The binder covers a surface of a Clp R domain-containing protein from a Planctomycetota bacterium, where several helices and their neighbouring loops present a mix of nonpolar and charged side chains.

Target sequence: MLKDLSPQCKDAFEKASALSQEYGESRIGTAHLIYGLTGDHLSLGHRIFNDVNIYPEMFRDHLKKLPRETAEPDENGWDPRIIQAYERSKDIKKALGGGRQIMTDHLLIALLSVRSGSAYECMREFSVEPSEIINEIVEAMGFEIHECPAWDE

Starting binder, a 91-residue minibinder: MEKYPELLPEKKKILSEILEELPEEQREFFASLSKKEKREIMELADDYFKEIVEELSSEGGYSDEEFKDYLYDFLRDAFYYLLYKLKKRRQ

The two are predicted to dock like this:
Amino acid sequence: MLKDLSPQCKDAFEKASALSQEYGESRIGTAHLIYGLTGDHLSLGHRIFNDVNIYPEMFRDHLKKLPRETAEPDENGWDPRIIQAYERSKDIKKALGGGRQIMTDHLLIALLSVRSGSAYECMREFSVEPSEIINEIVEAMGFEIHECPAWDE
Amino acid sequence: MEKYPELLPEKKKILSEILEELPEEQREFFASLSKKEKREIMELADDYFKEIVEELSSEGGYSDEEFKDYLYDFLRDAFYYLLYKLKKRRQ
Repeated sequence: MLKDLSPQCKDAFEKASALSQEYGESRIGTAHLIYGLTGDHLSLGHRIFNDVNIYPEMFRDHLKKLPRETAEPDENGWDPRIIQAYERSKDIKKALGGGRQIMTDHLLIALLSVRSGSAYECMREFSVEPSEIINEIVEAMGFEIHECPAWDE
Repeated sequence: MEKYPELLPEKKKILSEILEELPEEQREFFASLSKKEKREIMELADDYFKEIVEELSSEGGYSDEEFKDYLYDFLRDAFYYLLYKLKKRRQ
């Protein structure tokens, strides 16, 4: 499953897990993963978010505002939206470059395409449409916007 | 901390490979640039190359093959970003 993720994507999951544990949460949400992805200053996602004044700590700060859940931890549990995004990233990789591994660009586009969950709520708080960021990433990768798969919400 | 061999890959070779694999639209845009603009972009790409090598080296734990692959991937992304920003500026 995770073998087709680039090392940087795997690192983002590790960062997301560490953040979740730091806040005593029972699962990784989409904002935790975006935090992990955009914290890599070498990534295209980091550069594109900086262009619109969105920084990784803003996702972390949003998560701080949420009530902490005390339910029994699910050590293998991810927000289902992360699984949904992972599946979408396979299609995005195929359409945009088609390499062997899912890169941070593909996974970030996928996460932003899911119009619910903590990452989506962060983007609403920031007053930035996820599609605007998706489009910037796709164009920066050298593709036309219509080449990126889209999903009905 | 693992020491990676000092990567003194031929920067021109890596950048030449990136240029050869550019999507058609970006390749045409690059070809349209003046000598001065091409030099400026290549100098900025050199700056990113140094930054990427420093970051990957400080992280450690990469085989030589992994290091080269990630160096290529990150430099490609940085170069794409530089072209994208220049194209937006001209619009």

All structures and outcomes here are computed, and none comes from an experiment. Each variant is compared with the baseline, the best design so far. Replacements are always in the binder.

## Variant 1

Q: How does F to M at position 74 affect the predicted thermodynamic favourability of binding?

A: It is essentially unaffected. In the binder's fourth helix, F74 rests against target Q8 and L42, and methionine does the same. A flexible nonpolar chain apparently covers this patch as well as a ring does. The baseline keeps F74.

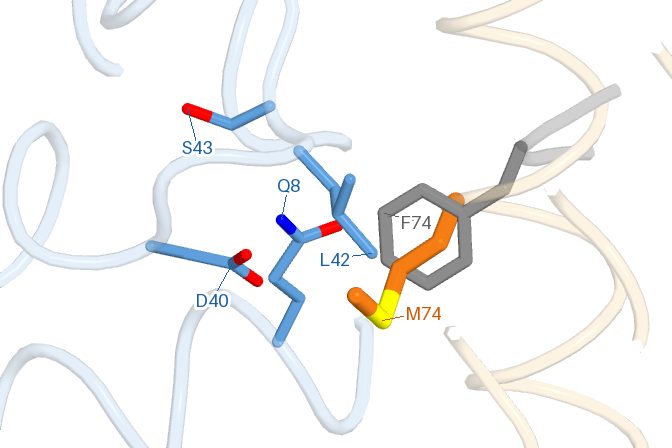
F to M at position 74 near target Q8, D40, L42 and S43, with the old side chain gray, the new one orange and target residues blue. Dashes in these pictures mark polar contacts in a single prediction; the description keeps to bonds found in a majority of the models.

## Variant 2

Q: Does L to I at position 15 retain, exceed or fall short of the baseline's predicted binding?

A: It far exceeds it. Neither residue at this first-helix position makes lasting contact with the target. Elsewhere, binder F74 gains contact with target S43, while binder E55 and E59 approach the like-charged target D40. These changes hardly explain so large a gain, which may arise within the binder's fold. I15 joins the baseline.

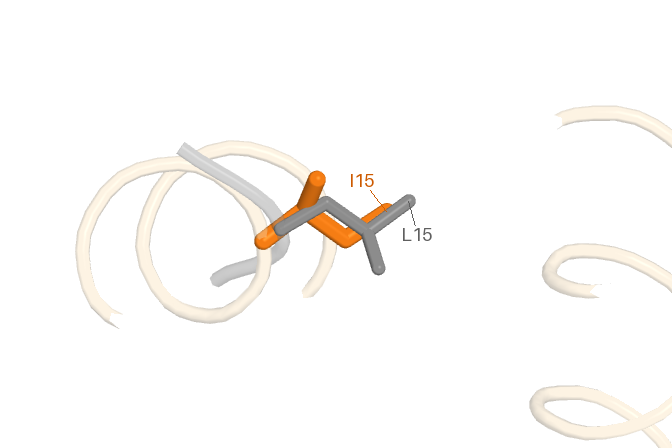
L to I at position 15, with the old binder laid onto the new pose and no target residue close enough to draw.

## Variant 3

Q: Is Y to F at position 84 a predicted upgrade?

A: No, more of a sidegrade. Removing the hydroxyl from this fourth-helix residue costs a hydrogen bond to target E136, but the ring still lies against target E139 and A140. The ring therefore seems to matter more than the bond. Y84 stays.

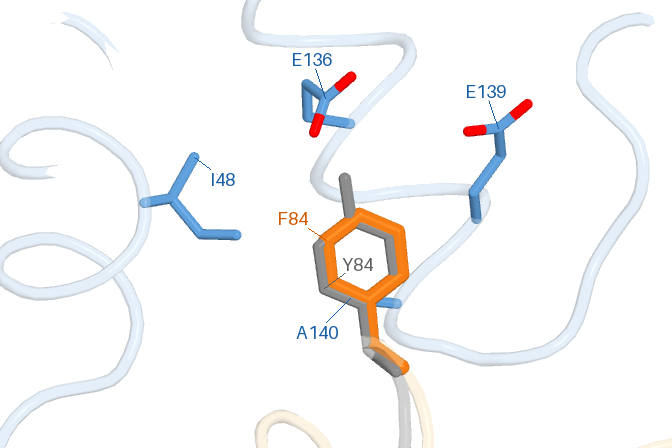
Y to F at position 84, with target I48, E136, E139 and A140.

## Variant 4

Q: If the binder carried Y to H at position 70, would its predicted binding get stronger?

A: No, it would weaken sharply. Y70, in the fourth helix, leans on target P7 and D11 and hydrogen bonds to the P7 backbone. With histidine, the complex cannot be placed reliably, so its contacts are unknown. The shorter ring may lack tyrosine's reach. Y70 stays.

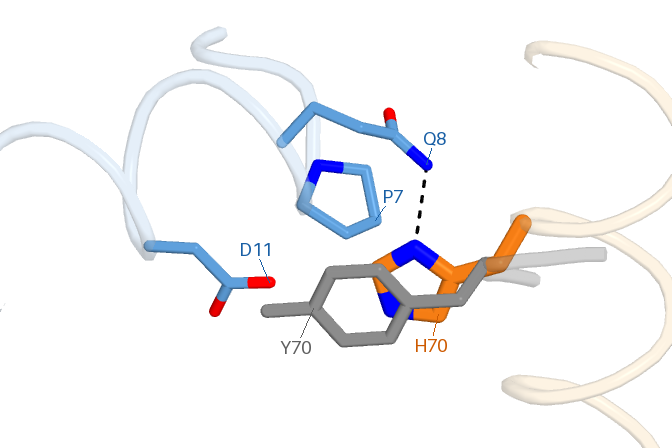
Y to H at position 70, with target P7, Q8 and D11.

## Variant 5

Q: How would K to M at position 85 change predicted engagement with the target?

A: It weakens engagement greatly. K85, late in the fourth helix, forms a salt bridge with target D51. Methionine is similarly long but uncharged and only grazes D51, and binder Y81 also stops resting against that aspartate. The lost charge pairing is the likely cause. K85 stays.

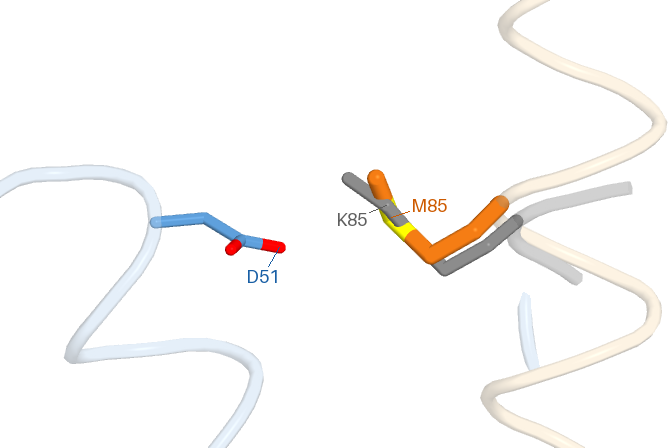
K to M at position 85, with target D51.

## Variant 6

Q: Do E to D at position 25, I to T at position 52, E to R at position 55 and D to N at position 69 together help, hurt or leave predicted binding alone?

A: The set is neutral. In the third helix, R55 turns a like-charge encounter with target D40 into a salt bridge, but both it and T52 give up close contact with target L42. D25 is no longer near target E144, and position 69 still only brushes target P7. Better charge matching may offset poorer packing, though no replacement is isolated. None is kept.

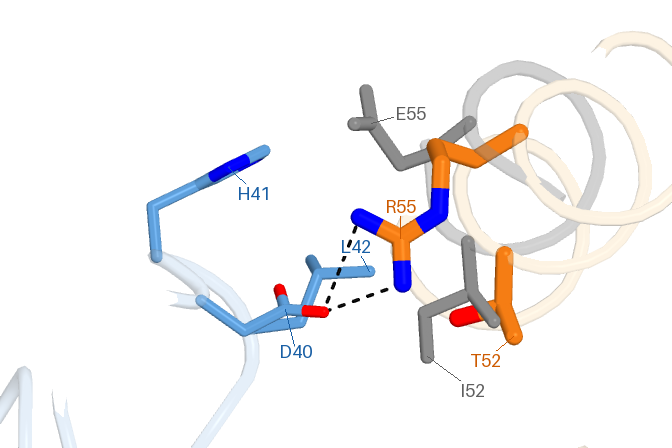
E to R at position 55 and I to T at position 52, with target D40, H41 and L42.

## Variant 7

Q: What does K to Y at position 85 do to the predicted thermodynamic favourability of binding?

A: It goes down. Tyrosine loses the salt bridge to target D51 and finds no stable partner. A new salt bridge between binder D69 and target R100 does not make up the difference. As with methionine, the result suggests that this position needs its positive charge. K85 stays.

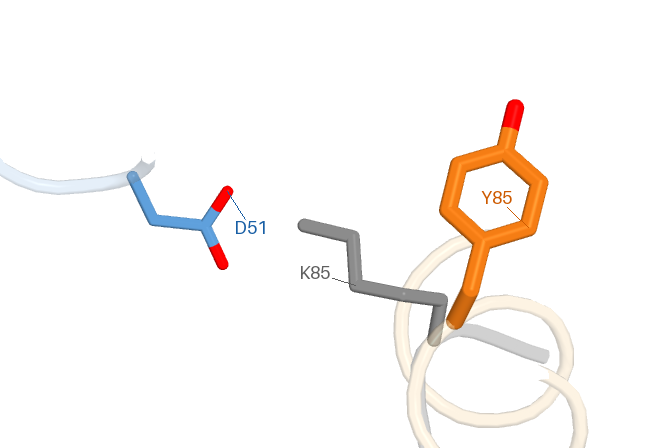
K to Y at position 85, with target D51.

## Variant 8

Q: With P to Y at position 23, Q to E at position 26, F to L at position 74 and D to Y at position 77, is the baseline's predicted binding retained, exceeded or missed?

A: The variant falls short, and the binder shifts on the target. Y23 loses proline's contact with target F143, and E26 loses glutamine's hold on target A140 and G142. L74 keeps only target L42. Y77 trades hydrogen bonds with target Q8 and L44 for bonds with H106 and the L96 backbone. The blame cannot be assigned to one replacement, and none is kept.

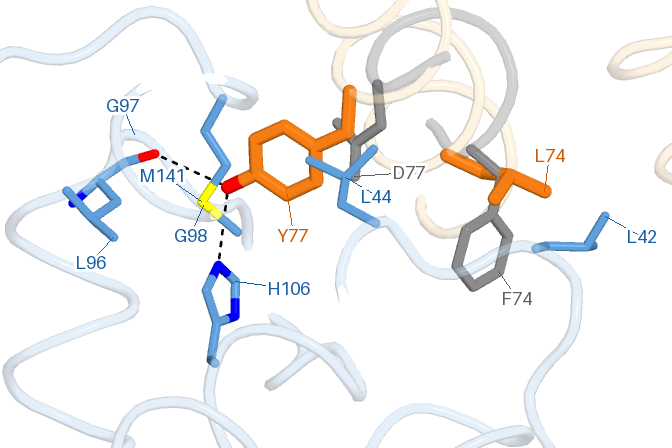
D to Y at position 77 and F to L at position 74, with the old binder laid onto the new pose, near target L42, L44, L96, H106 and M141.

## Variant 9

Q: Is D to P at position 73 an upgrade in predicted binding?

A: No, a downgrade. D73 hydrogen bonds to the side chain and backbone of target Q8. Proline touches target Q8 and M103 but makes neither bond, and binder Y70 loses its bond to the target P7 backbone while gaining one to D11. Proline also lacks a backbone NH and may distort the fourth helix. D73 stays.

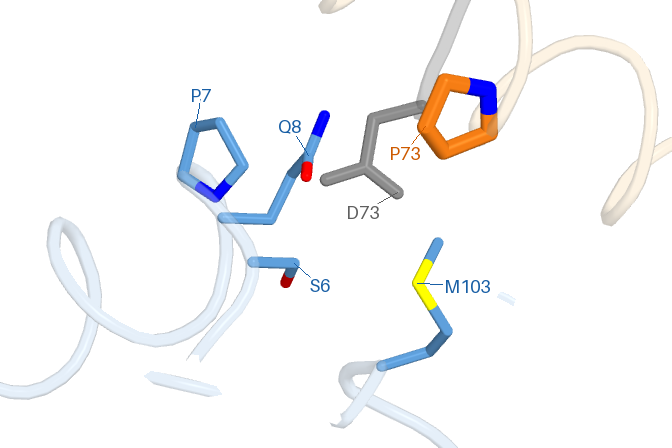
D to P at position 73, with target S6, P7, Q8 and M103.

## Variant 10

Q: With P to S at position 23, would the binder be expected to bind more strongly?

A: Yes, much more strongly. P23, in the loop before the second helix, simply rests against target F143. Serine keeps that contact and adds a hydrogen bond to the backbone of target G142. Binder E25 and Q26 also settle against target G142 and M141, respectively. A small polar residue probably lets these segments fit more closely. S23 joins the baseline.

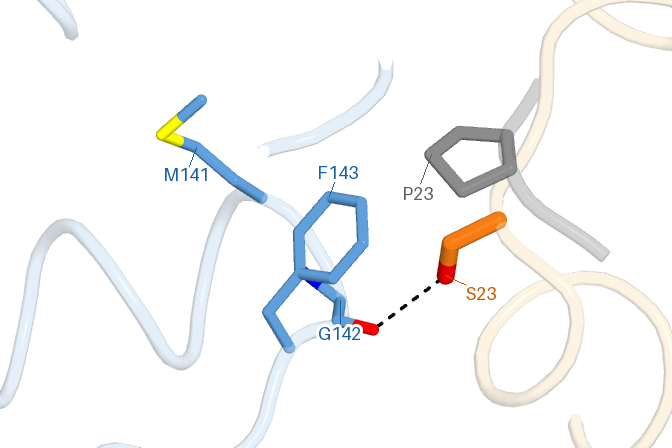
P to S at position 23, with target M141, G142 and F143.

## Variant 11

Q: How would K to F at position 11, Q to H at position 26, D to E at position 69 and D to N at position 73 change predicted engagement?

A: Together they strengthen it. H26 keeps a hydrogen bond to the target A140 backbone and adds one to G142. The longer E69 reaches target P7 and bonds to Q101. N73 keeps a bond to target Q8 and meets M103, but gives up bonds to S6 and the Q8 backbone. Position 11 stays off the interface. Binder Y48 and E51 lose hydrogen bonds to target R47 and H41, respectively. The gain belongs to the set, and all four replacements join the baseline.

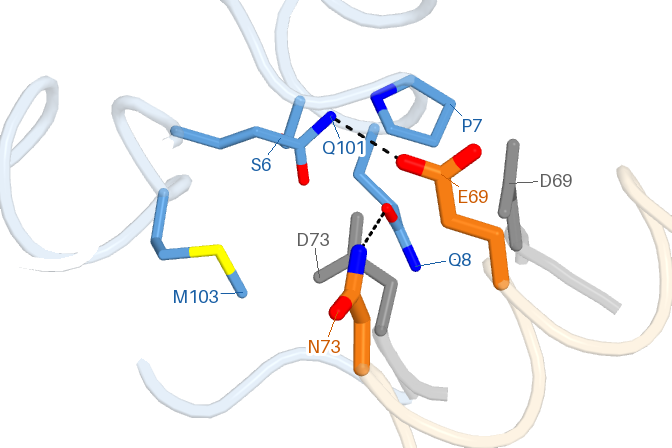
D to N at position 73 and D to E at position 69, with target S6, P7, Q8, Q101 and M103.

## Variant 12

Q: Is Y to R at position 70 predicted to help, hurt or be neutral?

A: Neutral. Y70 now lies across target P7, Q8 and D11, hydrogen bonding to D11. Arginine keeps the P7 contact, makes a backbone hydrogen bond with Q8 and forms a salt bridge with D11. Either long, polar-tipped side chain seems able to span this site. Y70 stays.

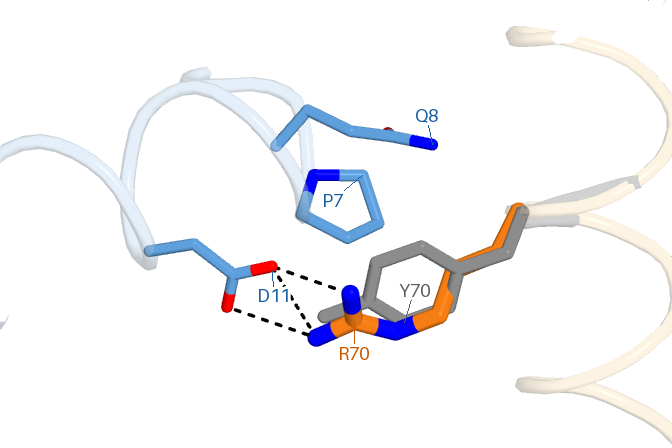
Y to R at position 70, with target P7, Q8 and D11.

## Variant 13

Q: How does the predicted thermodynamic favourability of binding respond to L to H at position 82?

A: It goes down. Neither residue engages the target, although binder Y84 loses contact with target E139. The contacts explain little, but a polar ring may disturb the internal packing that supports the fourth helix. L82 stays.

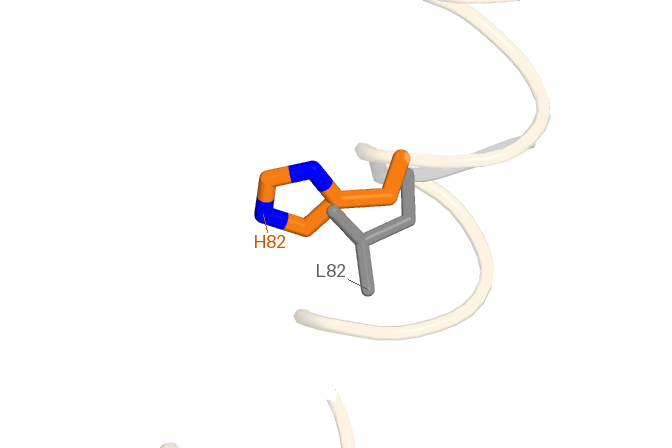
L to H at position 82, with no target residue close enough to draw.

## Variant 14

Q: Does L to E at position 8 exceed, retain or fall short of the baseline's predicted binding?

A: It retains it. This loop position near the binder's N terminus stays clear of the target with either residue, which probably explains why a charge is tolerated. L8 stays.

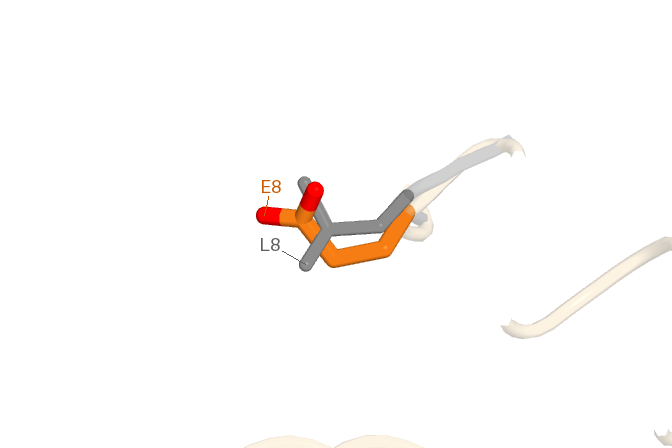
L to E at position 8, with no target residue close enough to draw.

## Variant 15

Q: Would Y to A at position 70 be a predicted upgrade?

A: No, a downgrade. Alanine only skims target Q8, losing tyrosine's contact with P7 and its hydrogen bond to D11. Binder D77 also parts from target S43. Alongside histidine and arginine, this suggests that reach is what position 70 needs. Y70 stays.

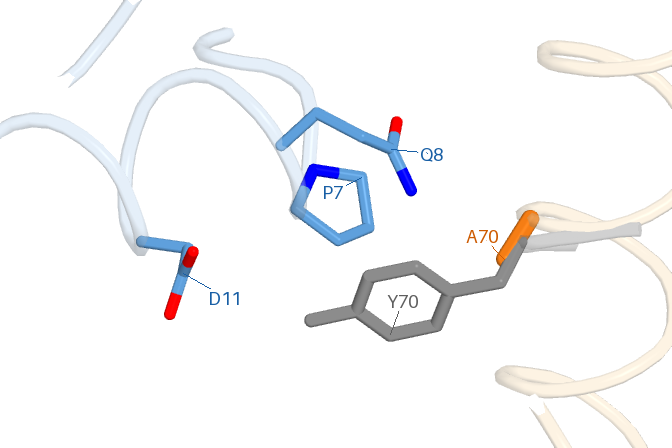
Y to A at position 70, with target P7, Q8 and D11.

## What the target wants

The best design is variant 11, whose predicted binding is far better than the start's. It carries F11, I15, S23, H26, E69 and N73.

Final binder: MEKYPELLPEFKKIISEILEELSEEHREFFASLSKKEKREIMELADDYFKEIVEELSSEGGYSDEEFKEYLYNFLRDAFYYLLYKLKKRRQ

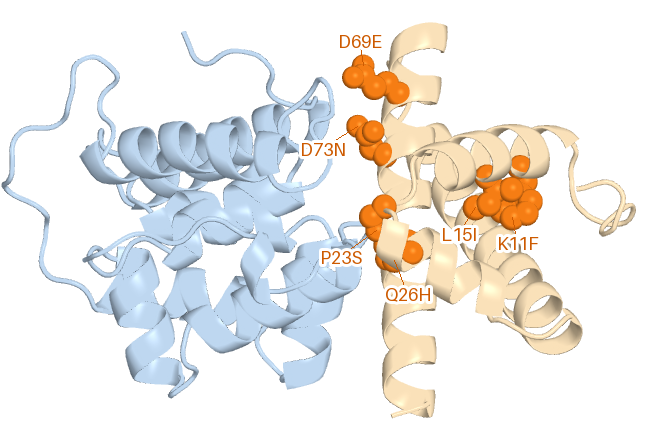
The whole final complex, with the target pale blue, the binder pale orange and side chains that differ from the start as orange spheres.

The predictions favor an interface carried mainly by the binder's fourth helix. They favor lysine at position 85 opposite target D51, and a long, polar-tipped tyrosine or arginine at position 70 spanning target P7 to D11. Position 74 accepts phenylalanine or methionine against target L42, and position 84 accepts tyrosine or phenylalanine against target E139 and A140.

A second patch grips the target backbone from A140 to G142, where serine is favored at position 23. H26 there, and E69 and N73 near target Q101 and Q8, supply hydrogen bonds but are supported only as a group with F11. Away from the interface, isoleucine is favored at position 15.

The predictions argue against removing the charge at position 85, shortening position 70, putting proline at position 73 or placing histidine at position 82.